# Filling a Greasy Groove with an Acidic Edge: A Nanobody Against a Putative Endonuclease

Some binding sites ask for two kinds of chemistry at once. On this one, a helix offers oily side chains flanked by acidic ones, and neighbouring strands add aromatic rings, more oily surface and exposed backbone. A binder has to cover the grease without stranding the polar groups beside it.

The target is a putative endonuclease from Bacteroidota, and the stretch used here may be one domain of it. The binder is a nanobody, a single antibody domain that makes most of its contacts through three loops, CDR1 to CDR3. Every structure and every outcome below is computed; nobody has measured whether any of these designs binds.

Target sequence: MFYVYILYSESLNVYYKGFTSNVEGRLESHLLGKSDFTSKAKDWKLVYTMDFETKRLALVEEKRLKKLNRASIEKIIAK

Starting nanobody: DVQLQASGGGSVQAGGSLRLSCVASQNSIGSGYSGWYRQVPGSQRERVALIIARFTIYAGSVEGRFTISRDNAKNSIYLQMNNLKPEDSAVYYCRASYGGVYWGQGTQVTVSS

This is the structural model for those sequences.
């Protein structure tokens, strides 16, 4: 399984979009601020995730999320 | 081939509590995506709560009242529902991922005012 996710930092007021097949390794590193971009804050939280059976489907969705404006992202999170 | 069996629904008065259980037929649920959804007739199934690894996400309408949990030793996911409201009435479905996506059959929750 492959997972697309959105993290939010209240202190930065920023959404971060990514994908992984390694939830415990990769997603935890981001939330602990140990990755390049996510090291900019310590208050990251998971606000959205979706699973996909193939990497191709996950990458298509990640690319779509990265093109959306904030209002559209907030609609996805609220649903 | 994984089968999910949901249980714990029933009728309660507003303000009451219920605990839903969902048991998988395999020995492990893993750390993947698991969740609870609900559906009122004529509407789309909506996500209520999910758990992935140790992280949880809740719908805004249930945050602070519902708690999702997972017990991998028992191949189970749970939804503790507190301070229930009439608008929480629905069929509740569990969903999980084990290399594919699997759905439970649903359990009815009815909250009377």
């Amino acid at each position: 399984m492959f997972y697309v996710y959105i993290l939010y930092s209240e202190s930065l007021n920023v959404y971060y979009k990514g994908f992984t097949s390694n939830v415990e390794g990769r997603l935890e590193s981001h939330l602990l601020g140990k990755s390049d971009f996510t090291s900019k804050a310590k208050d990251w939280k998971l606000v959205y995730t979706m699973d996909f059976e193939t990497k191709r489907l996950a990458l298509v969705e990640e690319k779509r999320l990265k093109k959306l404006n904030r209002a559209s992202i907030e609609k996805i999170i609220a649903k | 081939d994984v089968q999910l069996q949901a249980s714990g629904g029933g009728s309660v008065q507003a303000g009451g509590s219920l605990r839903l259980s969902c048991v998988a037929s395999q020995n492990s649920i893993g750390s993947g995506y698991s969740g609870w959804y609900r559906q009122v007739p004529g509407s789309q199934r909506e996500r209520v709560a999910l758990i992935i690894a140790r992280f949880t996400i809740y719908a805004g309408s249930v945050e602070g009242r519902f708690t999702i949990s997972r017990d991998n030793a028992k191949n189970s996911i749970y939804l503790q529902m507190n301070n229930l409201k009439p608008e929480d009435s629905a069929v509740y479905y569990c969903r999980a991922s084990y290399g594919g996506v699997y759905w439970g059959q649903g359990t009815q929750v009815t909250v009377s005012s």

Residues are numbered sequentially along each chain, not by an antibody scheme.

In the starting model, the nanobody's CDR2 does much of the oily work: I52 meets target Y3 and V23, F55 reaches E28, L31 and L46, and I57 lies along L46, V47 and Y48. Y33 in CDR1 touches Y3, T49 and D51. In CDR3, R95 forms a salt bridge with D51 and S97 hydrogen-bonds to the same residue. R47, from the framework, hydrogen-bonds to the backbone of T49.

Each round tries one or two mutations on the running best, which at first is this starting design.

## Round 1: G32L and V101H

G32L in CDR1 and V101H in CDR3 go in together, and the pair is expected to be a much weaker binder. The starting design stays the running best. Before the change, G32 only grazes target Y3, and V101 sits lightly against M1, D51 and E53. Afterwards, the model no longer places either residue reliably. A bulky side chain replacing glycine may disturb CDR1, but the two changes can't be separated.

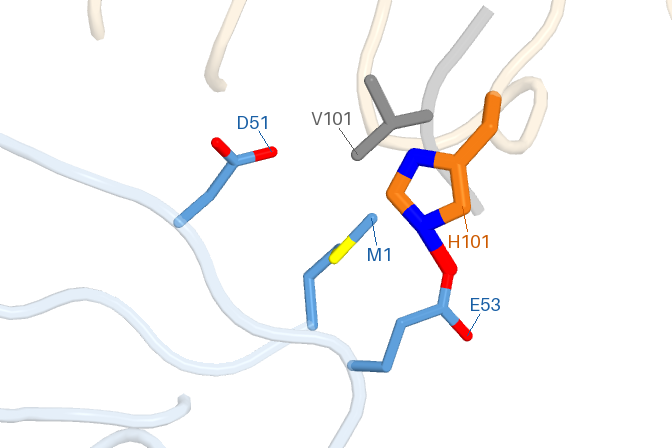
V101H in close-up, with the old side chain in gray, the new one in orange and target residues M1, D51 and E53 in blue. Here and below, any dashes link polar atoms that lie close in one sampled model; the text counts only contacts that most of the models share.

## Round 2: I52L and R54P

Both mutations are in CDR2, and together they leave predicted affinity about where it was, so neither is carried forward. L52 keeps I52's contacts with Y3 and V23 and adds L27, L46 and T49. R54 hardly meets E28, whereas P54 rests against L27 and L31. The additional oily contact looks favourable, yet the prediction doesn't reward it here, and the contacts don't say why.

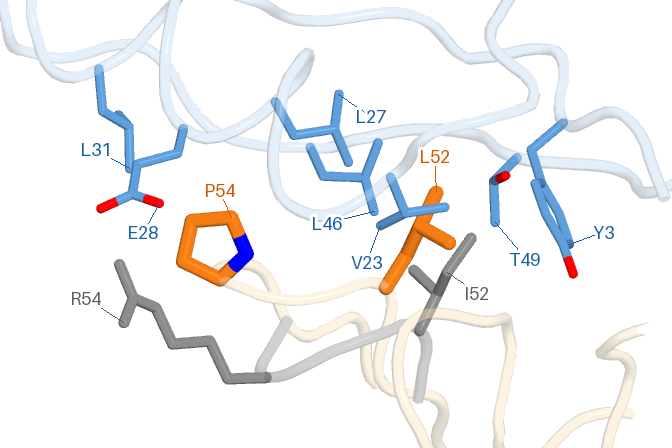
I52L and R54P beside target residues Y3, V23, L27, E28, L31, L46 and T49.

## Round 3: G32Y and F55Y

G32Y adds a ring to CDR1, while F55Y adds a hydroxyl to a ring in CDR2. Computed binding is essentially unchanged, and the starting design remains the running best. Y32 gains contact with V23, but Y55 keeps only L31 of the residues F55 touched, losing E28 and L46. One plausible reading is that the gain and the loss offset each other.

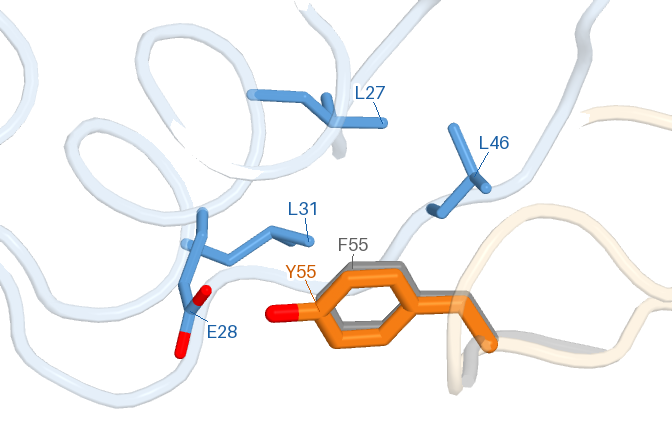
F55Y near target residues L27, E28, L31 and L46.

## Round 4: Y33L and G99S

Y33L swaps an aromatic residue for a smaller oily one in CDR1, and G99S puts a small polar side chain in CDR3. The pair is predicted to stabilize the complex, and it becomes the running best. L33 still covers Y3, T49 and D51, and also reaches M50. Position 99 stays at the margin, lightly touching M1 and now E53. Leucine may simply fit this spot better than the larger tyrosine, though G99S could share the credit.

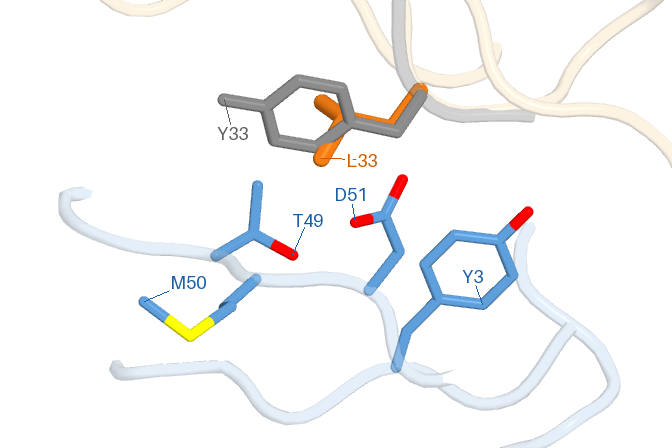
Y33L against target residues Y3, T49, M50 and D51.

## Round 5: I52L and I57L

Here two CDR2 isoleucines become leucines, the same atoms in a different branching pattern. Computed binding goes up, and both mutations are carried forward. L52 holds on to Y3 and V23 and adds L27 on the helix. L57 touches the same three residues as I57 did: L46, V47 and Y48. Nearby, F55 picks up L7 and K45. The broader oily contact probably helps, but this round can't say which leucine matters more.

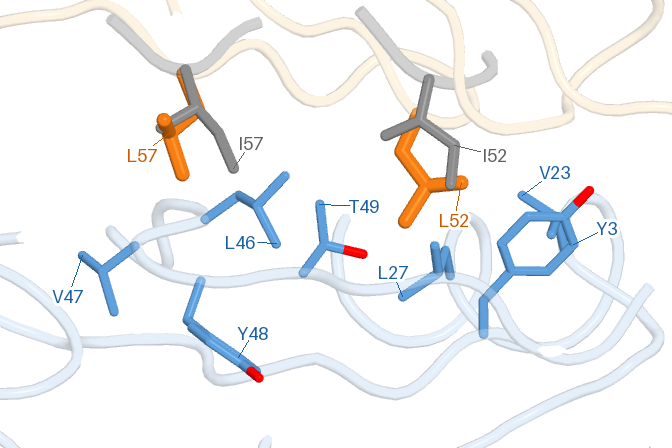
I52L and I57L with target residues Y3, V23, L27, L46, V47, Y48 and T49.

## Round 6: L33R and L57I

L33R brings a positive charge into CDR1, and L57I restores the original isoleucine in CDR2. This version is expected to be a weaker binder, so the running best stands. On paper R33 looks attractive: it forms a salt bridge with D51 and hydrogen-bonds to the backbone of T49, while I57 repeats L57's contacts. But D51 already has a partner in the nanobody's R95, so a second arginine may add little to repay the loss of an oily side chain.

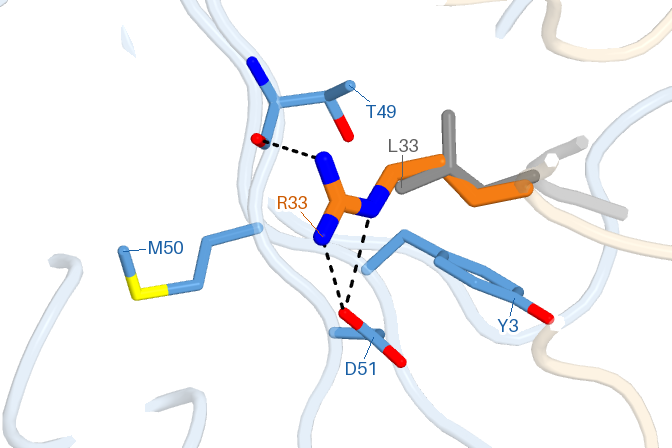
L33R facing target residues Y3, T49, M50 and D51.

## Round 7: F55M

F55M, tried alone, trades the CDR2 ring for a flexible, oily chain. It is predicted to make no real difference, and F55 stays. Both side chains meet the same set of target residues: L7, L27, L31, K45 and L46. This pocket seems to accept either, presumably because both are large and oily.

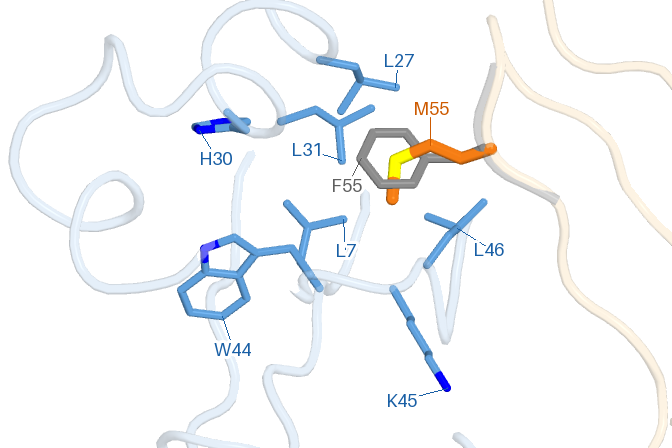
F55M among target residues L7, L27, H30, L31, W44, K45 and L46.

## Round 8: R54P

R54P returns, this time alone and on a background that already has L52 and L57. It is expected to enhance affinity, and it joins the running best. The cost is visible: R54 had a salt bridge with E28 on the target helix. In exchange, P54 lies against L27, E28 and L31, and the side chain of R47 regains its hydrogen bond to the backbone of T49. Covering the leucines appears to be worth more than a charge pair at this position.

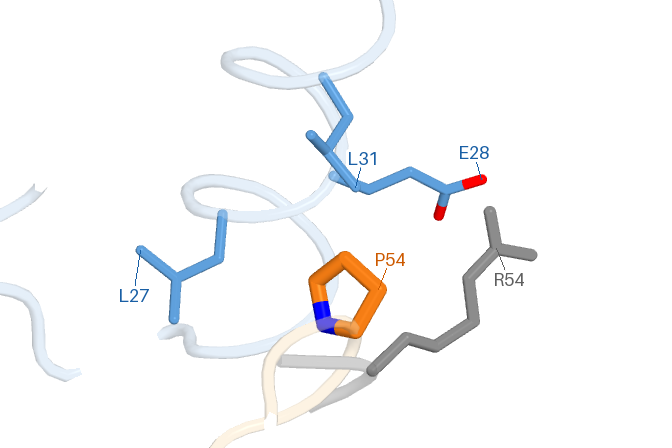
R54P over target residues L27, E28 and L31.

## Round 9: G30S

G30S places a small polar side chain in CDR1. Predicted affinity holds steady, and G30 is kept. Glycine and serine alike only brush E24, so there is little here for the mutation to change.

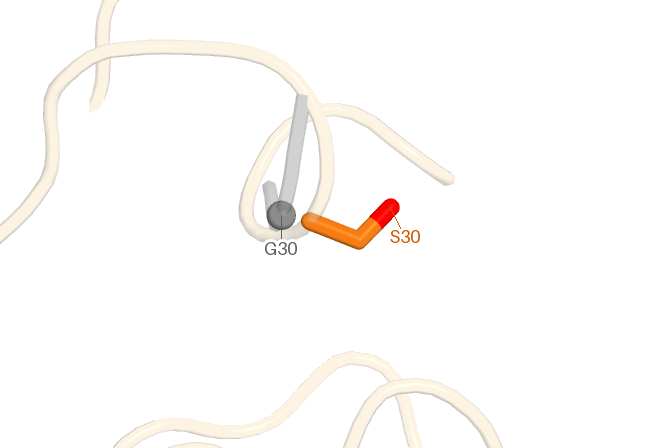
G30S, with no target residue close enough to be drawn.

## Round 10: A53G and S99P

A53G trims a CDR2 side chain to nothing, and S99P puts a rigid residue in CDR3. Together they are predicted to stabilize the complex further, and both are carried forward. The contacts hardly explain it: position 53 still skims V23 and L27, position 99 still skims M1, and a salt bridge between the nanobody's R70 and target E24 is even lost. An effect on loop shape is possible, but unproven.

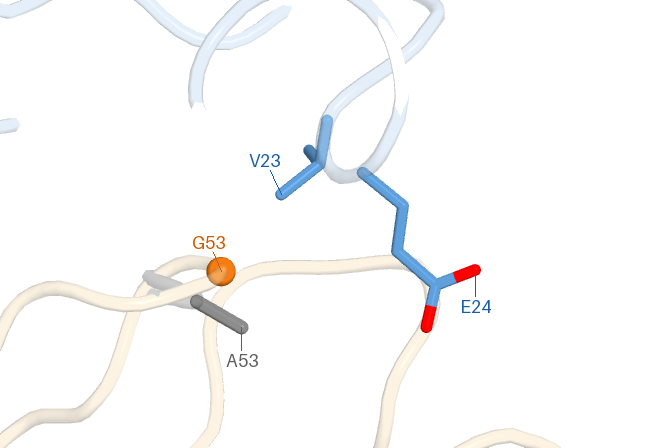
A53G near target residues V23 and E24.

## Round 11: G53L and S97D

G53L puts a large oily side chain at the position just trimmed, and S97D adds a negative charge in CDR3. The pair is expected to reduce affinity severely, and it is dropped. S97 had bonded to Y3 through its backbone and to D51 as well. D97 keeps only a hydrogen bond to Y3, and the whole binding pose shifts. Setting an acid near acidic D51 likely causes repulsion, though G53L may contribute.

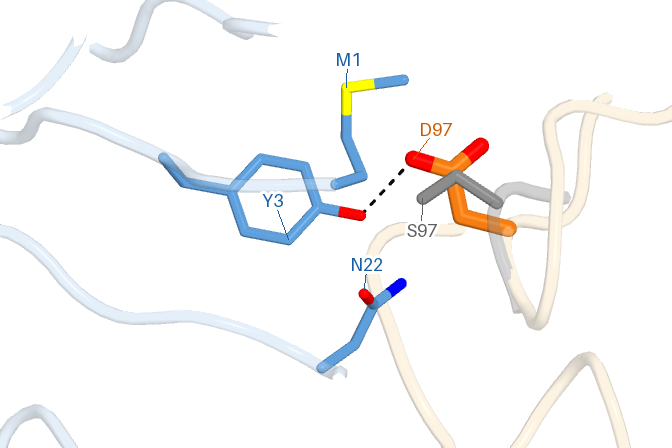
S97D near target residues M1, Y3 and N22, with the old binder laid onto the new pose.

## Round 12: L57F and P99I

L57F enlarges an oily CDR2 residue, and P99I replaces the CDR3 proline. Computed binding goes down sharply, leaving the running best in place. F57 retains V47 but loses L46 and Y48, while I99 touches M1 as lightly as P99 did. The larger ring may fit poorly where leucine lay along the strand, but P99I could also be to blame.

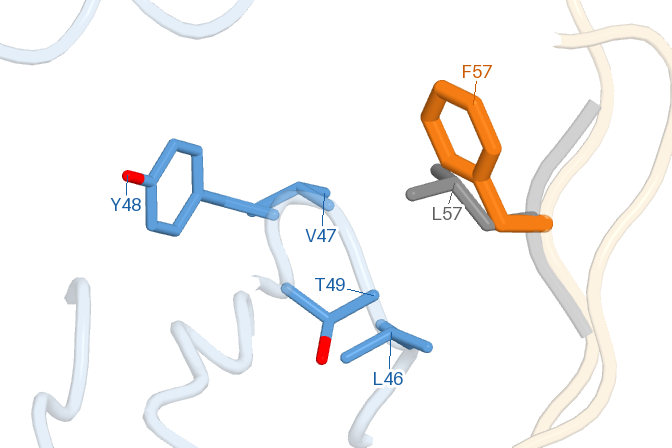
L57F beside target residues L46, V47, Y48 and T49.

## Round 13: L52Y and L57I

L52Y puts a polar-tipped ring at the centre of CDR2, alongside another return to I57. The model expects a far weaker binder, and the running best is unchanged. Neither new residue settles into a reliable position, so the contacts with Y3, V23 and L27 from L52, and with L46, V47 and Y48 from L57, can't be counted on. Tyrosine's size and hydroxyl are plausible culprits.

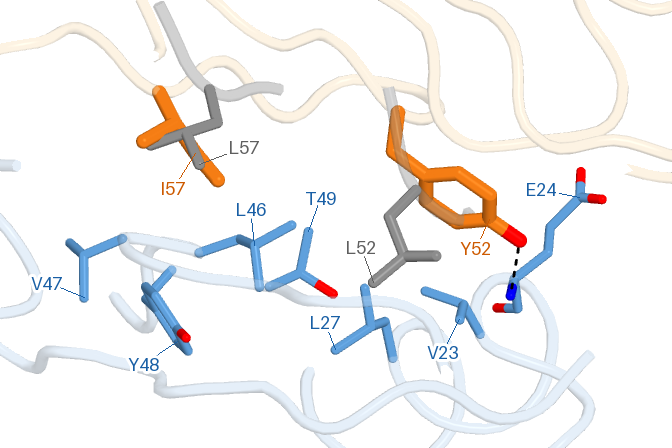
L52Y and L57I with target residues V23, E24, L27, L46, V47, Y48 and T49.

## Round 14: L50G and L52I

L50G removes a side chain at the start of CDR2, and L52I restores the original isoleucine. The double mutant is predicted to destabilize the complex, and it isn't kept. I52 still meets Y3, V23 and L27, just as L52 does. G50 gives up a light touch on T49, and F55 loses W44. Lost oily surface at position 50 may be part of the story, but the mutations came as a pair.

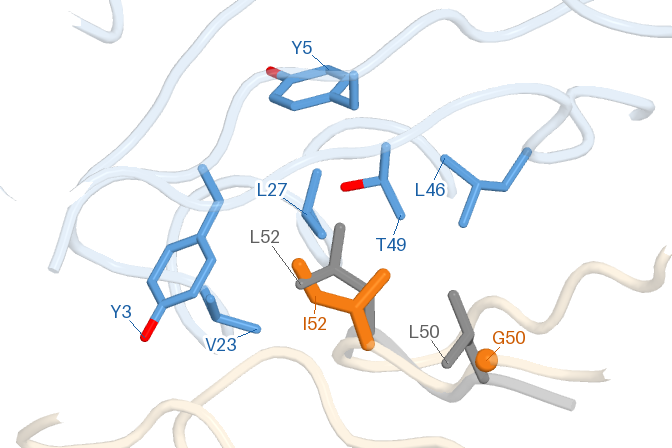
L52I and L50G around target residues Y3, Y5, V23, L27, L46 and T49.

## Round 15: L33Y and L57N

L33Y restores the original CDR1 tyrosine, and L57N brings a polar side chain into CDR2. Affinity is expected to fall a long way, so both leucines stay. Y33 touches the same residues as L33: Y3, T49 and D51. N57 hydrogen-bonds to the backbone of L46 but no longer covers V47 or Y48. A polar group is probably a poor substitute for leucine on this oily stretch, though tyrosine may also weigh against the design.

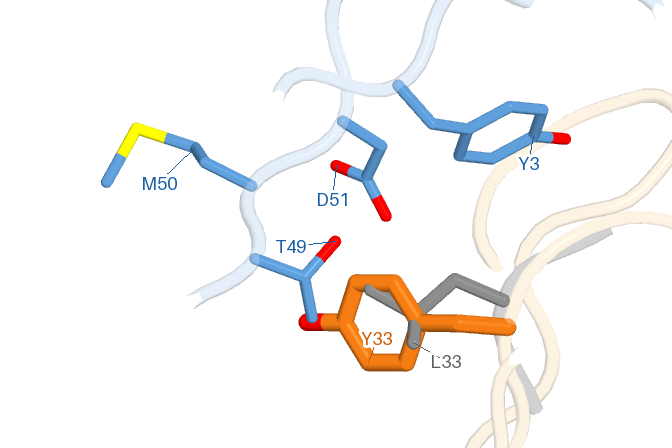
L33Y against target residues Y3, T49, M50 and D51.

## Round 16: G30I and L52W

G30I adds an oily side chain in CDR1, and L52W places the largest natural side chain in the middle of CDR2. The result is predicted to be a much weaker binder, and the running best survives. W52 gathers a wide set of contacts (Y3, Y5, T20, L27, L46 and T49) but loses V23. Around it, P54 leaves L27 and L31, and F55 leaves W44. Tryptophan's bulk may push its neighbours out of place.

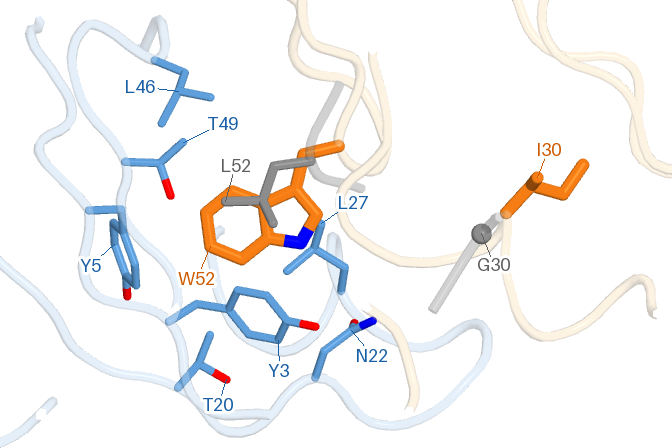
L52W and G30I near target residues Y3, Y5, T20, N22, L27, L46 and T49.

## Round 17: S97I

S97I, a single mutation, exchanges a small polar CDR3 residue for an oily one. It is expected to reduce affinity greatly, and S97 remains. I97 leans on M1, Y3 and D51, but the hydrogen bonds to Y3 and D51 are gone. An oily side chain can't satisfy the charge on D51, which probably explains much of the loss.

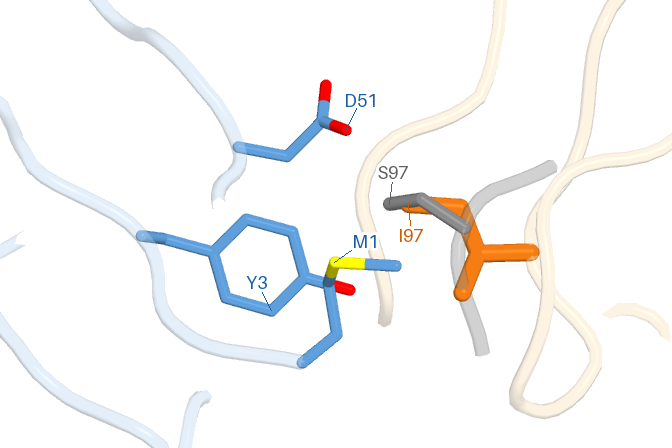
S97I with target residues M1, Y3 and D51.

## The final design

The overall best is the design carried out of round 10, with Y33L, I52L, A53G, R54P, I57L and G99P relative to the start. It is predicted to bind far more strongly than the starting nanobody.

Final nanobody: DVQLQASGGGSVQAGGSLRLSCVASQNSIGSGLSGWYRQVPGSQRERVALILGPFTLYAGSVEGRFTISRDNAKNSIYLQMNNLKPEDSAVYYCRASYPGVYWGQGTQVTVSS

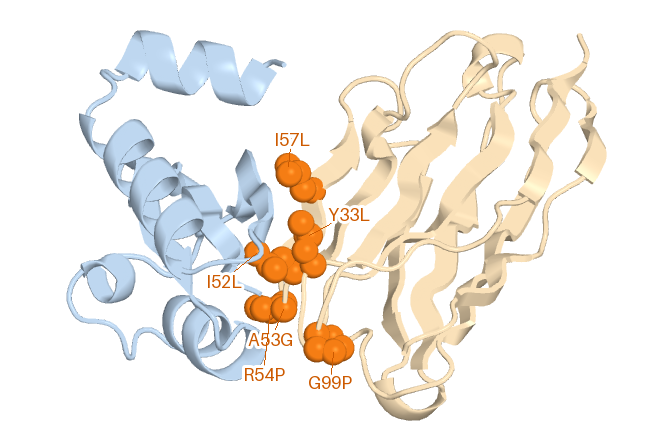
The whole final complex, with the target in pale blue, the binder in pale orange and the side chains that differ from the start as orange spheres.

## What this target wants from a binder

The predictions favor an oily CDR2 with side chains of the right size. Leucine at 52, facing Y3, V23 and L27, and leucine at 57, along L46, V47 and Y48, came in together, and every later replacement at either position ranked lower, though always with a second mutation present. Position 55 wants something large and oily; phenylalanine and methionine look interchangeable. At 54, proline against L27 and L31 is favored over arginine once both leucines are in place.

The polar work belongs in CDR3. R95 pairs with D51, and S97 bonds to Y3 and D51; the predictions favor keeping that serine small and uncharged. In CDR1, leucine at 33 seems preferable to tyrosine or arginine, although each comparison included another change. Glycine at 53 and proline at 99 arrived as a pair, so their separate value remains open.

What to avoid, on this evidence, is bulky aromatic or polar side chains at 52 and 57, and acidic or oily ones at 97. More contacts, or an extra salt bridge, don't guarantee a better prediction: what seems to count is covering the grease while leaving the polar pairings around D51 intact.